Mutating a nanobody against bacterial Ycf40

The target was the bacterial protein Ycf40, or possibly one domain of it: MVETVRVNGEERTFAPGTTVSAMLAQLALEPRLLVIERNGDILHRQDWEQTTVAPGDRFEIVTVVGGG

The starting binder was a nanobody (VHH) of 125 residues: DVQLVESGGGLVQPGGSLRLSCAASGFTSSILLMGWFRQAPGKEREFIGAINTGDGTLYYAISERGRFTISRDNSKNTLYLQMNSLRPEDTAVYYCAALLRSSRGGFGPQSMDYWGQGTLVTVSS

Structure prediction before any mutation:
């Protein structure tokens, strides 16, 4: 089985047990400058290694750029 | 209450540029973020980017590849979206949105507290 989730409005599939950190790596995303929202709540960086994606999850992943 | 009014949409050729504006009025001191979304026919409303109205921090969707730039005129409570190198795939209704300081934070469409009416951008030769 695969875990079907949405990332920034697009369906993506991941193997069962994929952590948020592993998802970022599979998407080729550098985690240093990202903010992640999961199902309407900010997912704090310290939780990315322990949080697994689940069927129906909605992620909004954004890049932070300094203030102007 | 907060009111948001978009403008600047229209027809543009591929490779062209367009600048969208969003004027905010009403209780604007309550706003934490102002941002841009778009919705192409048959698709979900998609986050483009946002700005924190206090410190100016910019946020862009990971899919954004630098063709779009968000800026804000603090003196006029106006948010801008500069779109360059436009492609037919950019055809959509573009929406301005605001997130209140009192809200649970987020960048998805379900997180936003106020929406503008939308402005249509058509990219076609």

Residues are numbered sequentially along each chain, not by an antibody scheme. The site lay mainly on the target's strands, where Val35, Ile61, Val62, Val64 and Val65 offered nonpolar surface near the acidic Glu37 and Glu60. In the starting complex, binder Leu58, Tyr60 and Ile62 formed main-chain hydrogen bonds with target Val65, Thr63 and Ile61, respectively. Binder Phe47, Tyr59, Ile62 and Phe107 gathered around target Val62. The CDR3 loop made polar contacts with target Glu37 and Asp41, while framework Glu44 formed salt bridges with target Arg6 and Arg58.

All structures and binding outcomes here are computed predictions, with no affinity measurements behind them. Each variant was made from, and compared with, the best design up to that point, called the reference.

M112Y raised the predicted affinity and became the reference. Neither methionine nor tyrosine at this CDR3 position kept a steady contact with the target. Elsewhere in the loop, the Gly106 backbone gained a hydrogen bond to target Glu37, Phe107 came to rest against target Glu60, and Arg104 lost its salt bridge to target Asp41. The benefit was probably indirect, perhaps through a change in how the loop sat.

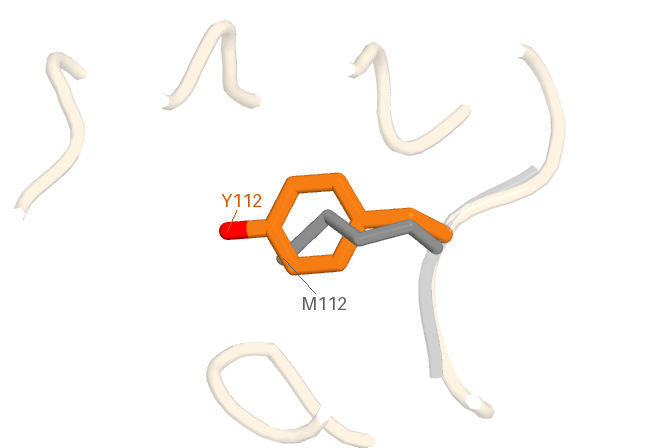
The M112Y mutation, with no target residue near enough to draw; close-ups show the old side chain in gray, the new one in orange and target residues in blue. Only one of the repeated predictions is pictured each time, with dashes for its possible hydrogen bonds; a bond that most other predictions lack is treated as absent in the text.

F107M gave a far poorer predicted binder and was dropped. In the reference, this CDR3 phenylalanine lay against target Val35, Glu60 and Val62 while its backbone hydrogen-bonded to Glu37. With methionine, the binder could not be placed reliably, so there were no new contacts to compare. A flexible chain may be a poor substitute for a broad, rigid ring, even when both are hydrophobic.

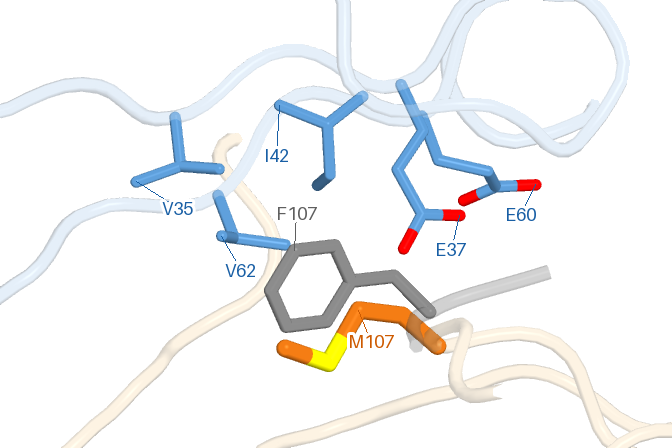
F107M with target Val35, Glu37, Ile42, Glu60 and Val62.

With G108Y, predicted affinity fell, and the reference stood. The CDR3 glycine had bonded to target Glu37 through its backbone. Tyrosine instead hydrogen-bonded to the main chain of target Asn39, Gly40 and Arg58 and pressed against Asn39, Gly40 and Glu60. These new contacts apparently did not repay the lost Glu37 bond or the cost of accommodating a large ring.

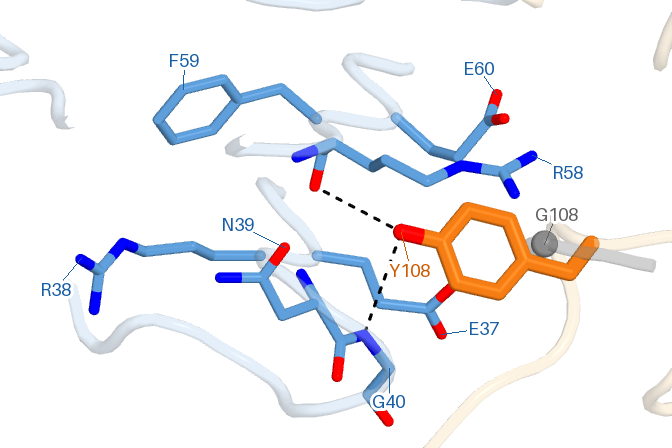
G108Y among target residues including Glu37, Asn39, Gly40, Arg58 and Glu60.

L58F, in CDR2, left predicted affinity about the same and was not kept. Both residues made the same backbone hydrogen bond with target Val65, an interaction that needs no particular side chain. The salt bridge from binder Arg104 to target Asp41 returned, without evident net benefit.

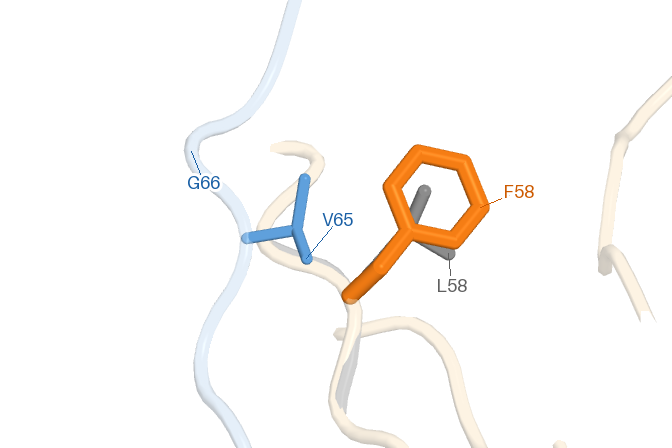
L58F beside target Val65 and Gly66.

T57H made no appreciable difference to predicted binding, so threonine stayed. This CDR2 residue had only grazed target Val64, Val65 and Gly67, whereas histidine lay against Gly66 and Gly67. Those glycines belong to the target's C-terminal tail, which is probably flexible and may offer little reward for closer contact. The bridge between binder Arg104 and target Asp41 reappeared here too.

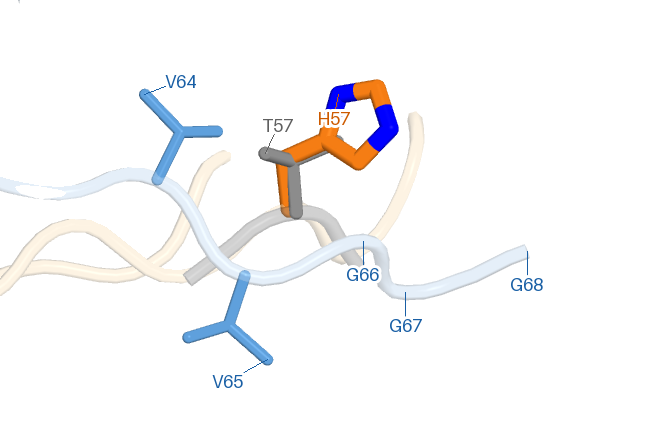
T57H with the target segment from Val64 to Gly68.

G108S produced a better predicted binder, making M112Y+G108S the reference. Where glycine had used its backbone to hydrogen-bond to target Glu37, serine bonded to the same residue through its side chain. A hydroxyl on a short side chain is well suited to a nearby carboxylate. The contrast with tyrosine suggests that this position favored a small donor that kept Glu37 as its partner.

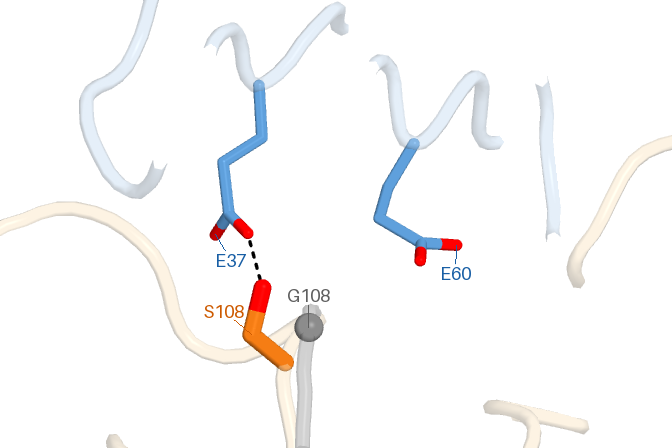
G108S with target Glu37 and Glu60.

Predicted affinity held level with D55Q, which was not carried forward. The CDR2 aspartate had brushed target Gly67, and glutamine made equally faint contact with Gly68. Removing the charge and lengthening the side chain seemed to matter little at this edge of the site.

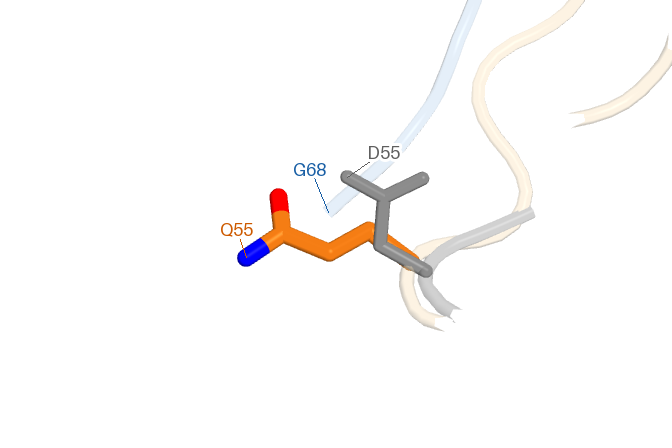
D55Q near target Gly68.

F107Y lowered predicted affinity sharply and was rejected. In the current reference, binder Phe107 touched target Val35, Glu37, Ile42, Glu60 and Val62. Tyrosine retained the backbone bond to Glu37 and all of that packing except with Glu60. So modest a change hardly explains so large a loss. One possibility is that the added hydroxyl was costly to bury in a snug space bordered by carboxylates.

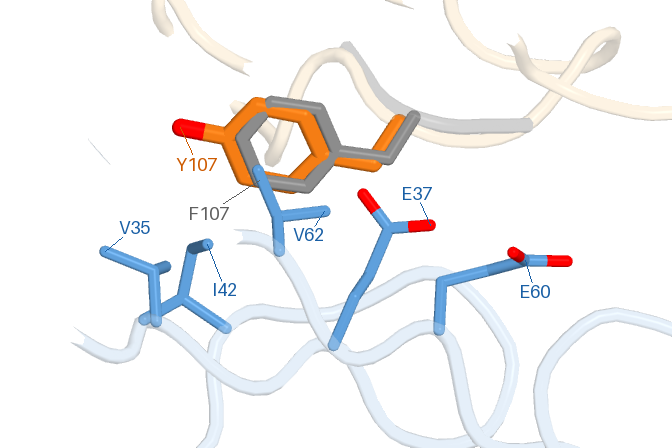
F107Y with target Val35, Glu37, Ile42, Glu60 and Val62.

The F107N variant was a much poorer predicted binder, and the reference was unchanged. The well-defined seat of the phenyl ring gave way to a complex too uncertain for its contacts to be read. Asparagine is small and polar, and presumably could not cover target Val35, Ile42 and Val62 as the ring had.

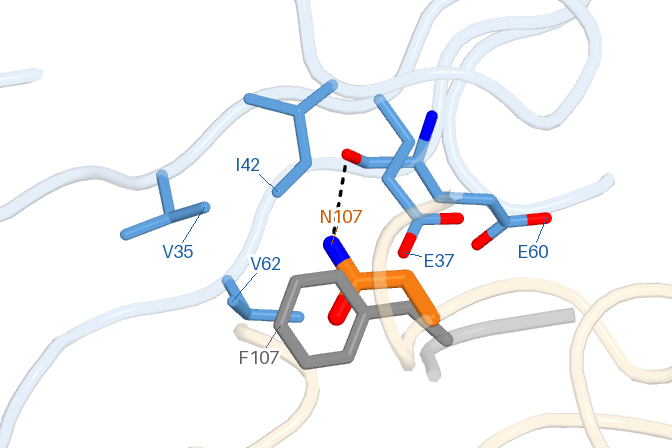
F107N with target Val35, Glu37, Ile42, Glu60 and Val62.

T57M was about equal to the reference in predicted affinity and was set aside. Methionine replaced the glancing contacts of threonine with firmer ones against target Val64 and Gly66. As with histidine, closer packing from this position brought no clear return.

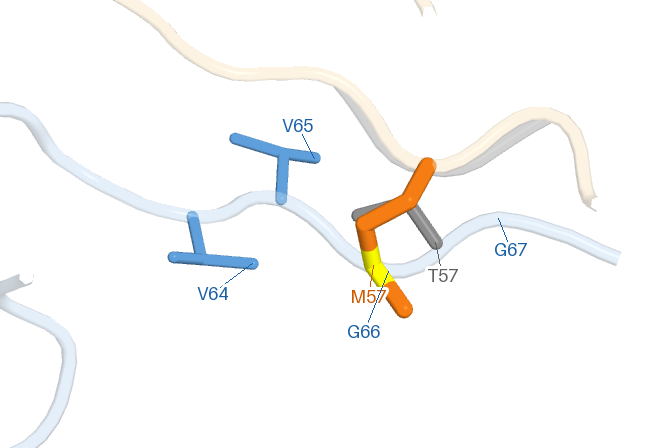
T57M alongside target Val64, Val65, Gly66 and Gly67.

Y59T caused a large fall in predicted affinity and was discarded. The CDR2 tyrosine had spanned target Val62 and Val64, whose side chains project from the same face of a strand. Threonine reached only Val64, probably leaving part of this hydrophobic surface poorly covered.

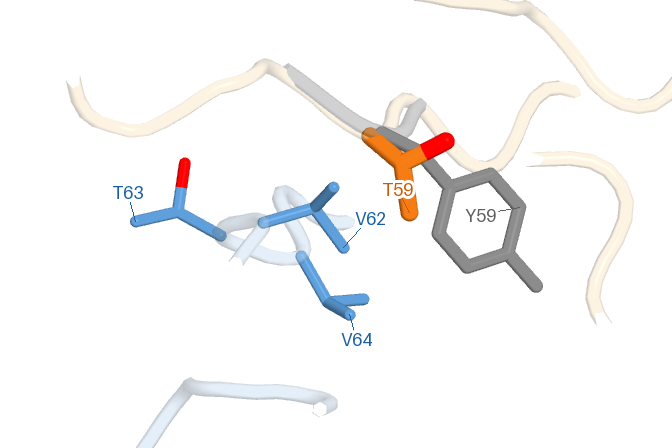
Y59T with target Val62, Thr63 and Val64.

R104Y yielded a poorer predicted binder, so arginine was retained. In the reference, this CDR3 residue only skimmed target Gly40 and Asp41, and tyrosine made no lasting contact at all. Since arginine had formed a salt bridge with Asp41 in other models, its positive charge may have helped even without a close pairing.

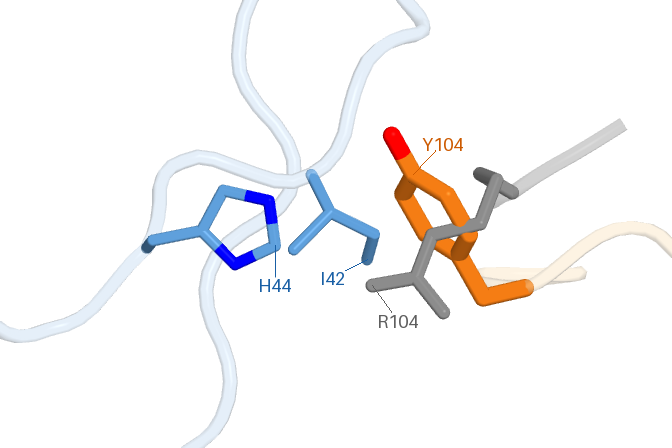
R104Y with target Ile42 and His44.

Predicted affinity fell steeply with Y59L, which was not adopted. Leucine still touched target Val62 and Val64, as tyrosine had, and the backbone of binder Gly105 gained a hydrogen bond to target Glu37. The contacts therefore did not explain the loss. Taken with Y59T, the result suggests that the size or flat shape of tyrosine mattered beyond simply reaching the valines.

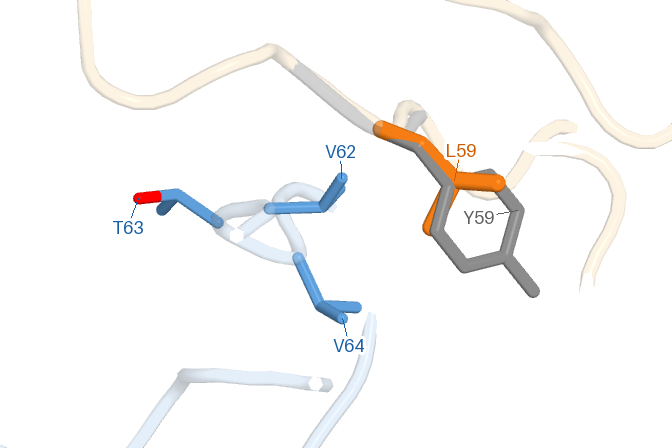
Y59L with target Val62, Thr63 and Val64.

With G105L, predicted affinity rose, and M112Y+G108S+G105L became the reference. The CDR3 glycine had made only marginal contact with target Glu37, Gly40 and Ile42. Leucine settled against Ile42, while binder Phe107 ceased to pack against target Glu37 but kept its backbone bond there. Burial of nonpolar surface between the leucine and isoleucine is the likely source of the gain.

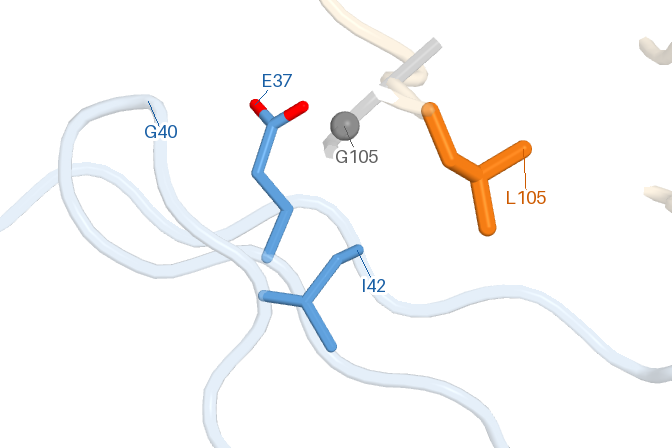
G105L with target Glu37, Gly40 and Ile42.

F107S made a far poorer predicted binder and was not kept. Serine hydrogen-bonded to target Glu60, but the ring's packing against Val35, Glu60 and Val62 disappeared, as did the backbone bond to Glu37. Binder Leu105 now leaned on target Val35 and Glu37. Farther away, binder Glu44 lost its salt bridges to target Arg6 and Arg58, and binder Ile62 lost its main-chain bond to target Ile61. Such distant changes suggest that the ring helped to orient the whole nanobody.

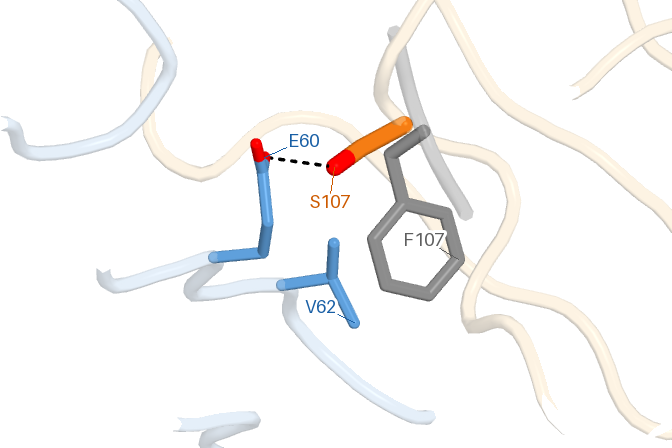
F107S with target Glu60 and Val62, the old binder superimposed on the new pose.

F107H brought a steep drop in predicted affinity, leaving the reference in place. Histidine preserved the backbone bond to target Glu37 and lay against Glu37 and Val62, but no longer against Val35 or Glu60. Binder Ser108 also lost its hydrogen bond to Glu37. Aromatic character alone seemed insufficient, since both this smaller polar ring and the hydroxyl-bearing ring of tyrosine fared badly.

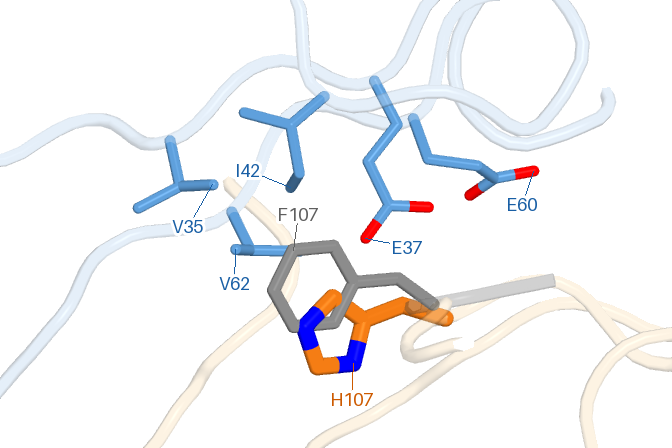
F107H with target Val35, Glu37, Ile42, Glu60 and Val62.

The best design overall was G105L+G108S+M112Y, with all its mutations in CDR3. It was a far better predicted binder than the starting nanobody, and its confidently modelled interface included the salt bridge from binder Arg104 to target Asp41.

Its sequence was: DVQLVESGGGLVQPGGSLRLSCAASGFTSSILLMGWFRQAPGKEREFIGAINTGDGTLYYAISERGRFTISRDNSKNTLYLQMNSLRPEDTAVYYCAALLRSSRLGFSPQSYDYWGQGTLVTVSS

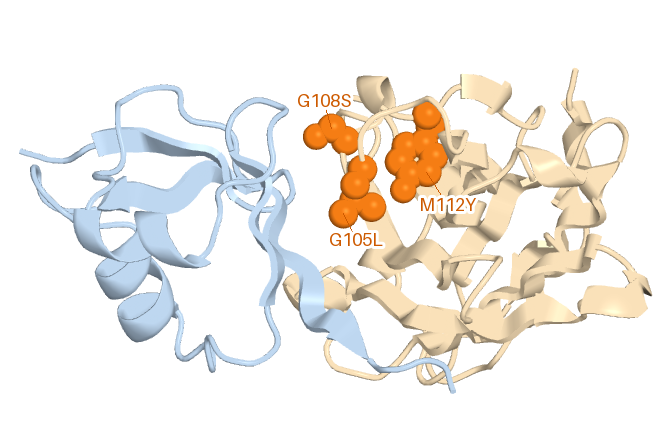
The whole final complex, with the target in pale blue, the binder in pale orange and the side chains changed by G105L+G108S+M112Y as orange spheres.

Against this target, the predictions favored a binder that paired its backbone with the strand from Ile61 to Val65 and covered the exposed valines with aromatic rings. The most demanding binder positions tested were Phe107, over target Val35 and Val62, and Tyr59, across target Val62 and Val64. Framework Phe47, Tyr60 and Ile62 added packing, and Glu44 paired with target Arg6 and Arg58, although none of these was varied. In CDR3, the predictions favored a hydrophobic leucine at 105 against target Ile42, a small hydrogen-bond donor at 108 for target Glu37, and arginine at 104 near target Asp41, with tyrosine preferred to methionine at 112 despite making no steady contact. They argued against smaller aliphatic or polar residues at 59, a bulky tyrosine at 108, and every replacement tried at 107, even close relatives of phenylalanine. The changes at binder positions 55, 57 and 58, near the target's glycine tail, brought no predicted gain.